The starting design is an 85-residue minibinder that lays its third and fourth helices against the copper chaperone CopZ from Niabella.

Target sequence: MKLIEVFKTNVLDKAAARELAKSLRRLFPGSKISFDLDDCDRILRIESPAPIDVRQVTFSLKTEGYRADVLH

Starting binder: ESYIYIVKLKELLKKLDDFKAIVEKNPEAKKDKDFIDAVRNYAYEFLSLNNEFLKEFEDNEEEKELKDEFNELKYKFFDRVEELL

Computed backbone of the complex, before any changes:
């Protein structure tokens, strides 16, 4: 079973996205994590075999000075 | 041994409560760079602690009460950081 969460972010560059993705992979093992920085909303997509803790994602980005708002 | 994660998370929460008291007396403290950096540093300590907890206990089916207590404190910690950052 695959579970997907999508976030609007203010992440601007690929280096930051790569480091955030690395951190998020430690939090969500086995997850596919991608940023679409060409999107106007700087989309973060997490695909996981297990439920995704949205608050943990928001917290992790906020710690690095970024926002993540879950999209419905 | 496993209880150390709870003790450490409670200590982190206490540190944030000290910062909350500062903000209650001086709301402009939230805009100070040194204040922001200090709160962020405790958030990093939490992330490190959480990562180690997950490594040790995520697949452990016997420690449900420990996991529940840790998660309760974790969401409290998130609340405090949201108030300060």
């Amino acid at each position: 079973m695959k579970l997907i969460e999508v976030f609007k972010t203010n992440v601007l560059d690929k280096a930051a996205a790569r480091e955030l993705a690395k951190s998020l992979r430690r939090l969500f093992p086995g997850s596919k994590i991608s940023f679409d920085l060409d999107d106007c909303d700087r989309i973060l997509r997490i695909e996981s075999p297990a439920p995704i803790d949205v608050r943990q994602v928001t917290f992790s980005l906020k710690t690095e000075g970024y926002r993540a708002d879950v999209l419905h | 041994e496993s209880y150390i994660y709870i003790v450490k998370l409670k200590e982190l929460l206490k540190k944030l409560d000290d910062f909350k008291a500062i903000v209650e007396k001086n709301p402009e403290a939230k805009k100070d760079k040194d204040f922001i950096d200090a709160v962020r540093n405790y958030a990093y300590e939490f992330l490190s602690l959480n990562n180690e907890f997950l490594k040790e206990f995520e697949d452990n089916e016997e420690e449900k009460e420990l996991k529940d207590e840790f998660n309760e404190l974790k969401y409290k910690f998130f609340d405090r950081v949201e108030e300060l950052l």

The binder's A43, F46, L47, F77, F78 and V81 surround F59, on a target helix. Binder helix 3 also reaches the target's Q56, T63 and E64, while helix 4 pairs K74 with target D53, and D79 and E82 with target R55. All structures and binding outcomes here are computer predictions, not measurements.

In the first trial, the predicted interaction with the target benefits greatly from Y44R+K55E, both on helix 3. Arginine turns the tyrosine's hydrogen bond to target E64 into a salt bridge and still rests on T63. Binder position 55, previously without a steady partner, now pairs with target R26. Matching charges plausibly explain the gain, though neither mutation is tested alone. This becomes the working design.

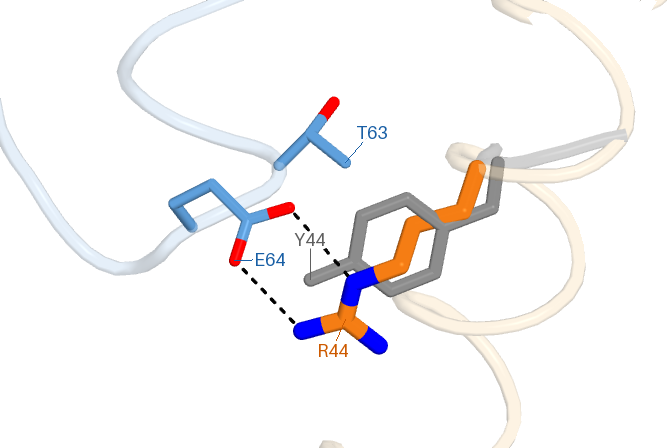
Y44R beside target T63 and E64, with the old side chain gray, the new one orange and target residues blue. In every panel, a dashed line is a polar contact in that particular model; only those that persist from model to model count as bonds in the text.

R44Y+K74L+F78I is predicted to be very unfavorable for binding. The salt bridges to target E64 and D53 disappear, and the smaller I78 no longer reaches target Q56. The binder shifts, bringing Y44 against the target's S23, R26, L27 and S60. The lost charge pairs may have helped hold it in register.

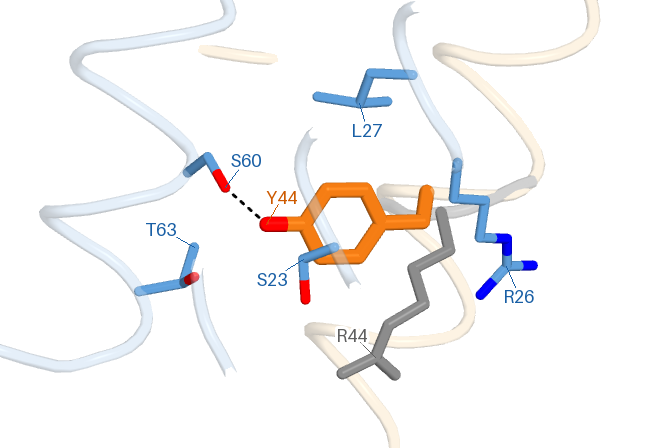
R44Y, with the old binder laid onto the new pose, near target S23, R26, L27, S60 and T63.

As a result of F77I+E82W, on helix 4, computed affinity decreases. I77 only grazes target F59, and W82 gives up the salt bridge with target R55 to lie against T58 and K62. The new packing apparently cannot repay those losses.

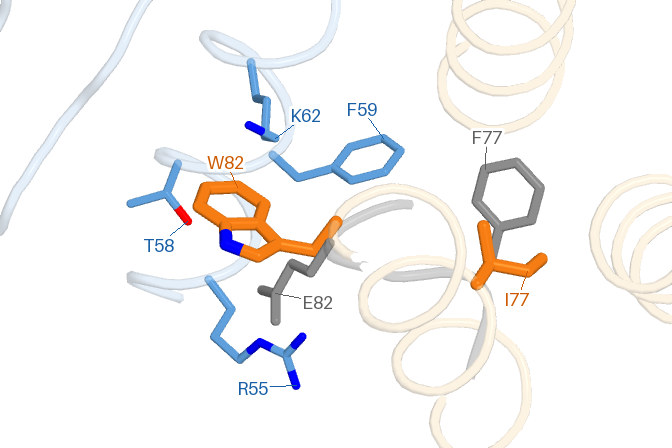
E82W and F77I with target R55, T58, F59 and K62.

What L47I+E63L does to modelled binding is essentially nothing, and it is not kept. Isoleucine covers target F59 and T63 as leucine did, while binder position 63, in a loop, has no lasting contact in either form.

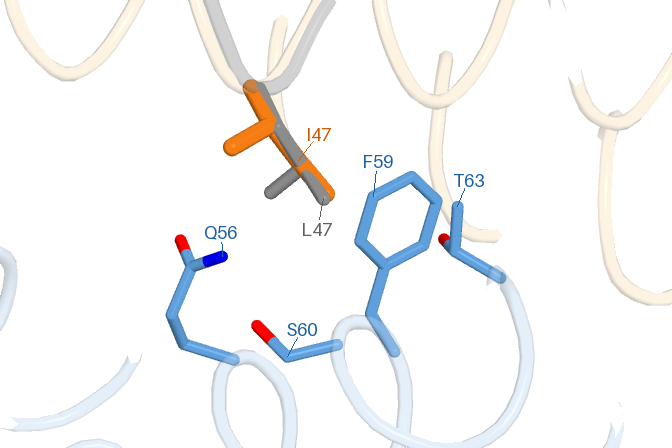
L47I with target Q56, F59, S60 and T63.

If L47I+N50Q+V81G is applied, binding is expected to go up. I47 lies against target S60 and T63, and glycine surrenders most of the valine's contact with target F59. Where N50 scarcely reached the target, glutamine, one methylene longer, meets L27 and hydrogen-bonds to Q56. That reach is an attractive explanation, although it is not isolated. All three mutations enter the working design.

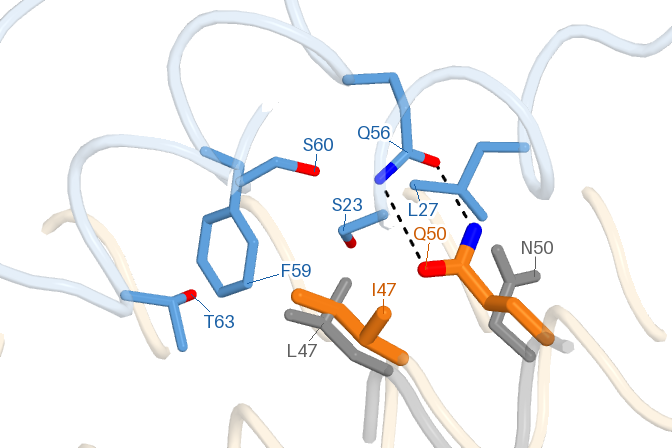
L47I and N50Q among target S23, L27, Q56, F59, S60 and T63.

The L54M+Y75W+F78Y variant is predicted to bind much less strongly. Tryptophan lacks the tyrosine hydroxyl and loses the hydrogen bond to target D53, while Y78 keeps the phenylalanine's partners. On helix 3, M54 and Q50 leave target L27, and N51 leaves target R26, so both helices give up contacts.

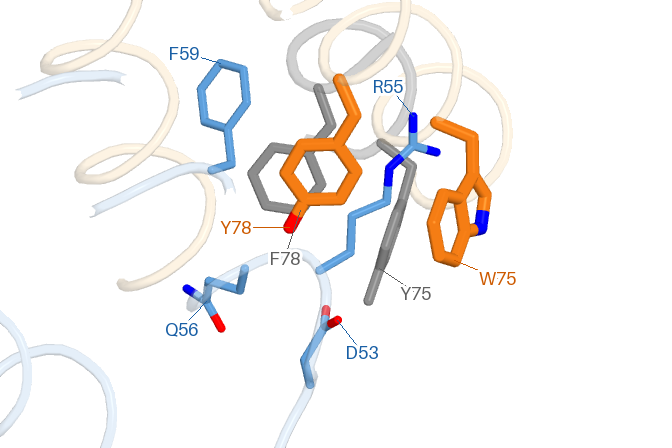
F78Y and Y75W with target D53, R55, Q56 and F59.

With R40V+R44K+Y75R, the modelled interaction suffers badly. The original residues engaged the target's T63, E64, D53 and R55, but the variant cannot be placed reliably, so there are no new contacts to explain the loss.

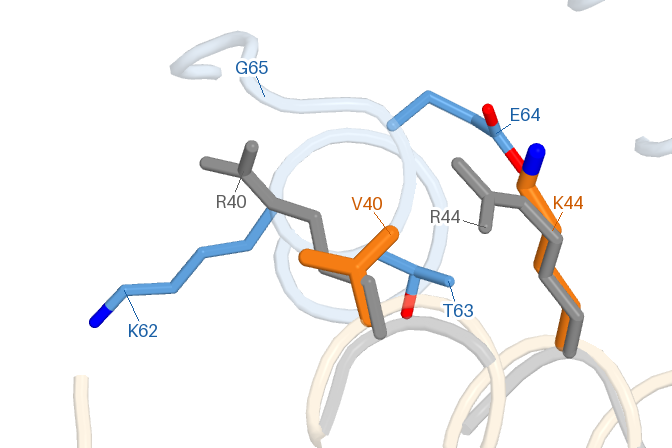
R44K and R40V, laid onto the earlier design's pose, near target K62, T63, E64 and G65.

R44Y+E55K is computed to be unfavorable for binding. It undoes the first trial: the salt bridge to target E64 reverts to a hydrogen bond, and the one to target R26 vanishes. The two charge pairs, taken together, seem to matter in this background too.

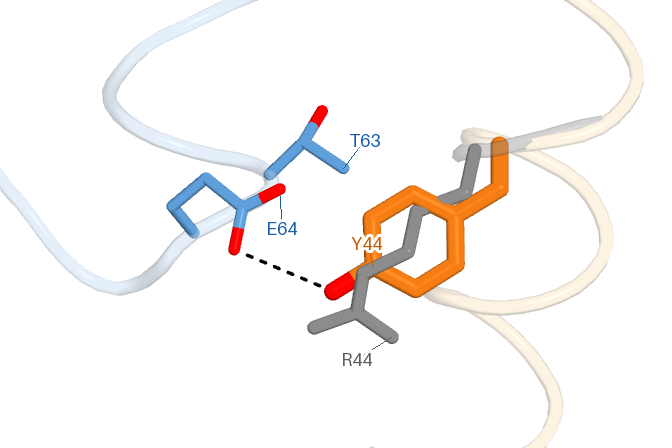
R44Y beside target T63 and E64.

Following R44K+L85D, predicted affinity falls sharply. Lysine still pairs with target E64, and the terminal aspartate adds a salt bridge to target K62, but binder R40 and I47 both come off target T63. The contacts do not readily explain so large a drop, although exposed salt bridges often gain little over contact with water.

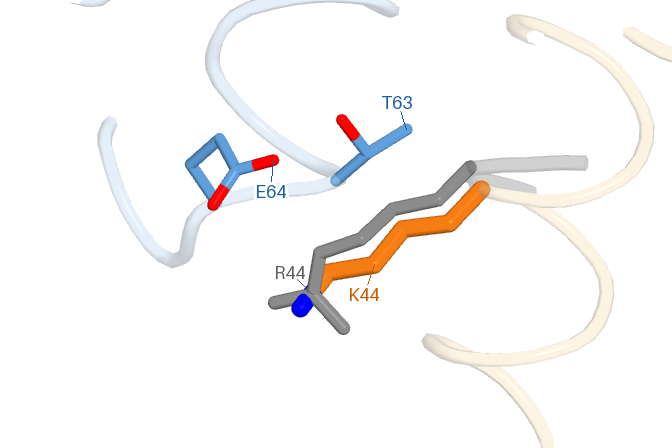
R44K beside target T63 and E64.

The expected effect of E58L+K74E is to reduce binding greatly. The binder's loop residue 58 leaves target P29, and E74 loses the salt bridge to target D53. Placing one acid near another is the likelier culprit.

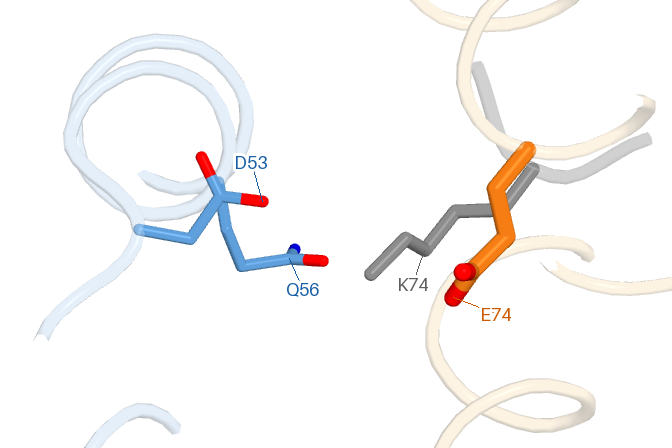
K74E with target D53 and Q56.

If A43S+E58P is introduced, computed binding stays about flat, and the working design is unchanged. Serine is small enough to sit against target F59 and T63 as alanine does. Proline loses target P29 at no evident cost, which strengthens the case against K74E in the preceding trial.

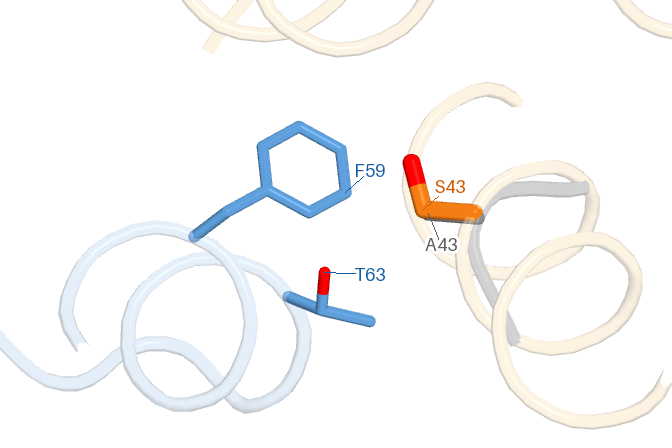
A43S against target F59 and T63.

The I47V+L85R variant is expected to bind far less strongly. No dependable arrangement of the complex emerges, so any reason is conjecture. Valine shortens a side chain that touched target S60 and T63, and arginine puts positive charge where leucine lay against target K62.

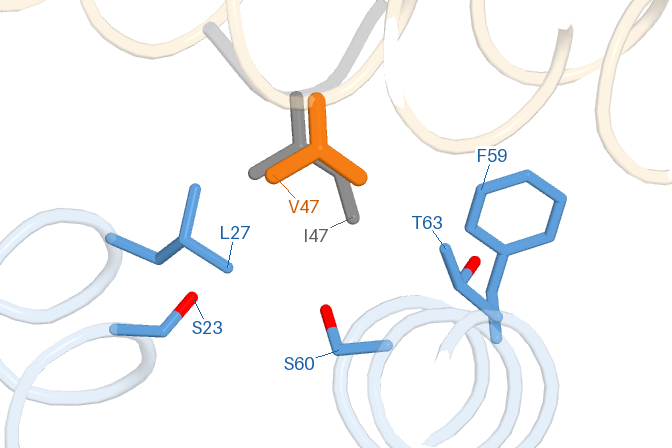
I47V with target S23, L27, F59, S60 and T63.

The predicted interaction is largely unaffected by Y75R+G81Y, which is not carried forward. R75 loses target D53 and only brushes R55. Y81, however, reaches the target's F59, K62 and T63, hydrogen-bonding to both backbone and side chain of T63. A gain at one end of helix 4 may offset a loss farther up.

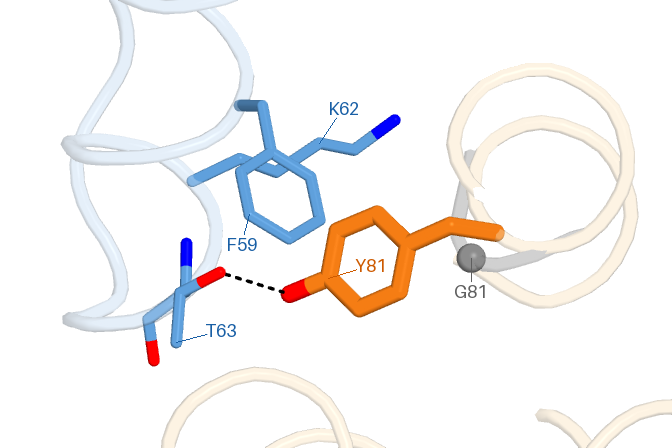
G81Y with target F59, K62 and T63.

A43L+L54I is modelled as unfavorable for binding. L43 keeps the alanine's partners, target F59 and T63, and I54 touches target P29 as well as L27. No lost contact accounts for the decline. Since serine appeared tolerable at binder position 43, leucine may simply be too bulky there.

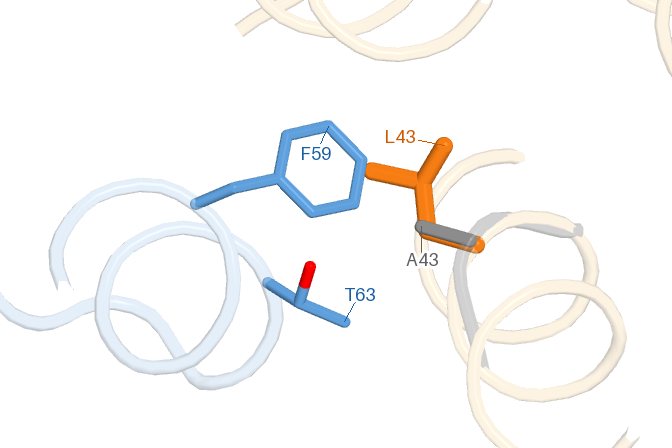
A43L against target F59 and T63.

As a result of N51D+G81L, predicted affinity decreases. D51 forms a salt bridge with target R26, which asparagine merely touched, and L81 restores packing on target F59. Both look helpful, so the contacts leave this result unexplained.

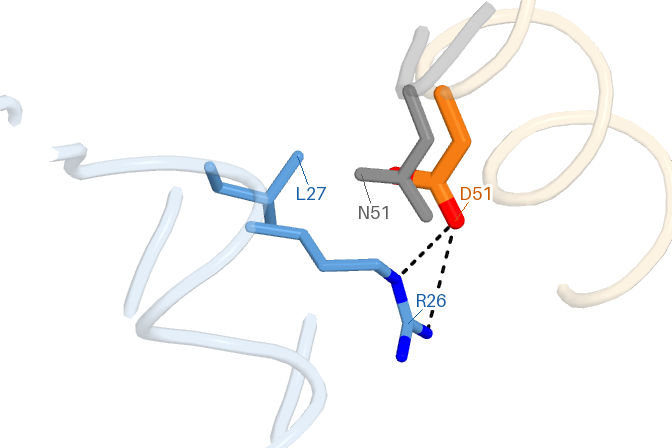
N51D beside target R26 and L27.

What E58F+F78W+E82R does to computed binding is reduce it severely. R82 puts a positive charge next to target R55, formerly its salt-bridge partner, and F58 leaves target P29. The larger W78 extends to target D53, while binder K74 loses that residue and Q50 loses target L27 and Q56. Repulsion and crowding may both contribute.

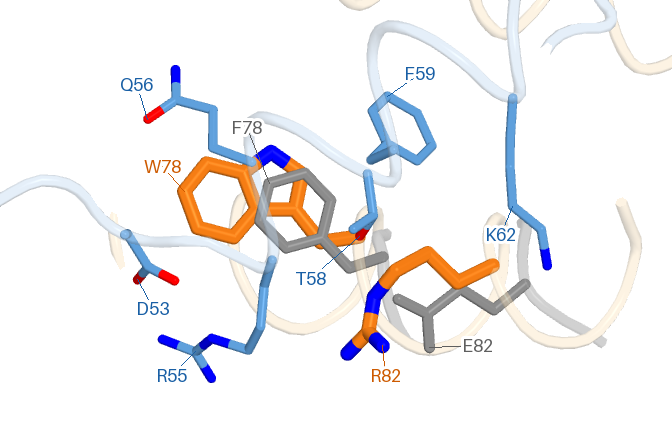
F78W and E82R among target D53, R55, Q56, T58, F59 and K62.

If L54I+F77I is applied, binding is predicted to go up. I54 adds target P29 to its contact with L27, I77 stays on target F59, and binder I47 and R44 regain target F59 and T63, respectively. The branched side chains may let the helices seat more closely. Each mutation appeared earlier in a losing pair, which casts suspicion on the partners, A43L and E82W, although F77I also had a different background then. Both isoleucines join the working design.

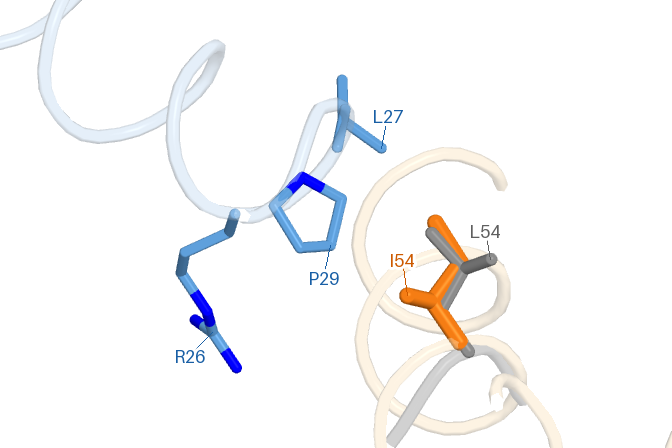
L54I with target R26, L27 and P29.

I47L+N51I+D68A is expected to be unfavorable for binding. L47 keeps the same partners, I51 touches target L27 in addition to R26, and binder position 68 makes no steady contact either way. The contacts reveal no clear cause.

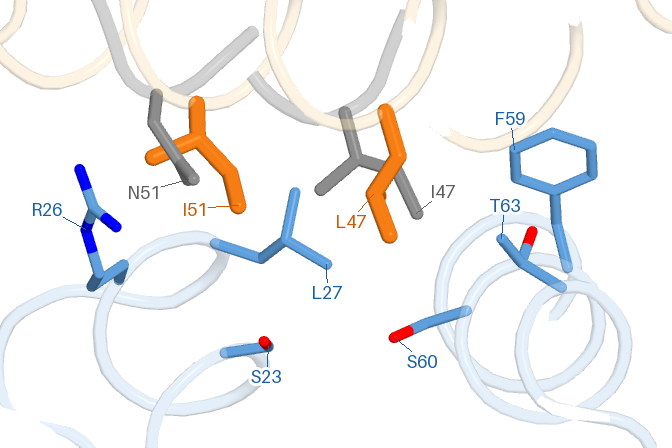
I47L and N51I among target S23, R26, L27, F59, S60 and T63.

With R40F+L85F, modelled affinity decreases. F40 stays on target T63 but cannot donate the arginine's hydrogen bond to the backbone of target K62. F85 adds contact with target F59 and a backbone hydrogen bond to K62, yet binder R44 loses its salt bridge to target E64, which may outweigh these gains.

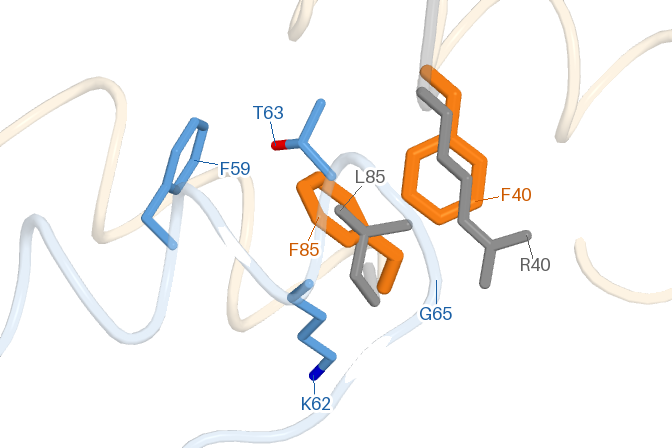
L85F and R40F with target F59, K62, T63 and G65.

The best design overall carries Y44R+L47I+N50Q+L54I+K55E+F77I+V81G. It is predicted to bind far better than the starting design, with a confidently modelled interface.

Final binder: ESYIYIVKLKELLKKLDDFKAIVEKNPEAKKDKDFIDAVRNYAREFISLQNEFIEEFEDNEEEKELKDEFNELKYKIFDRGEELL

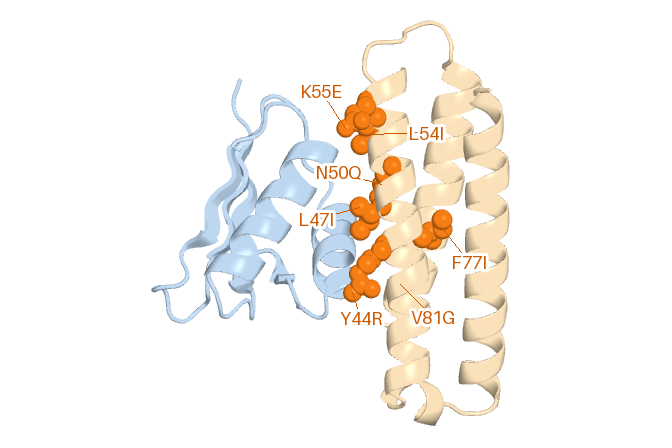
The final complex, with the target pale blue, the binder pale orange and side chains that differ from the start as orange spheres.

Against CopZ, the predictions favor a nonpolar center bordered by matched charges, though every trial combines mutations and single-position preferences remain inferences. Target F59 is best enclosed by a small residue at binder position 43 together with F46, I47, I77 and F78. The binder's I54 covers target L27 and P29, and Q50 has the length to hydrogen-bond to target Q56.

Around that center, the favored binder offers R44 to target E64, E55 to target R26, K74 and Y75 to target D53, and D79 and E82 to target R55, with R40 and L85 meeting target K62. The predictions argue against removing or reversing those charges, adding bulk at binder positions 43 or 78, shortening residue 47, or charging residue 85. Extra salt bridges and larger aromatic rings do not reliably improve predicted binding, especially when established contacts give way.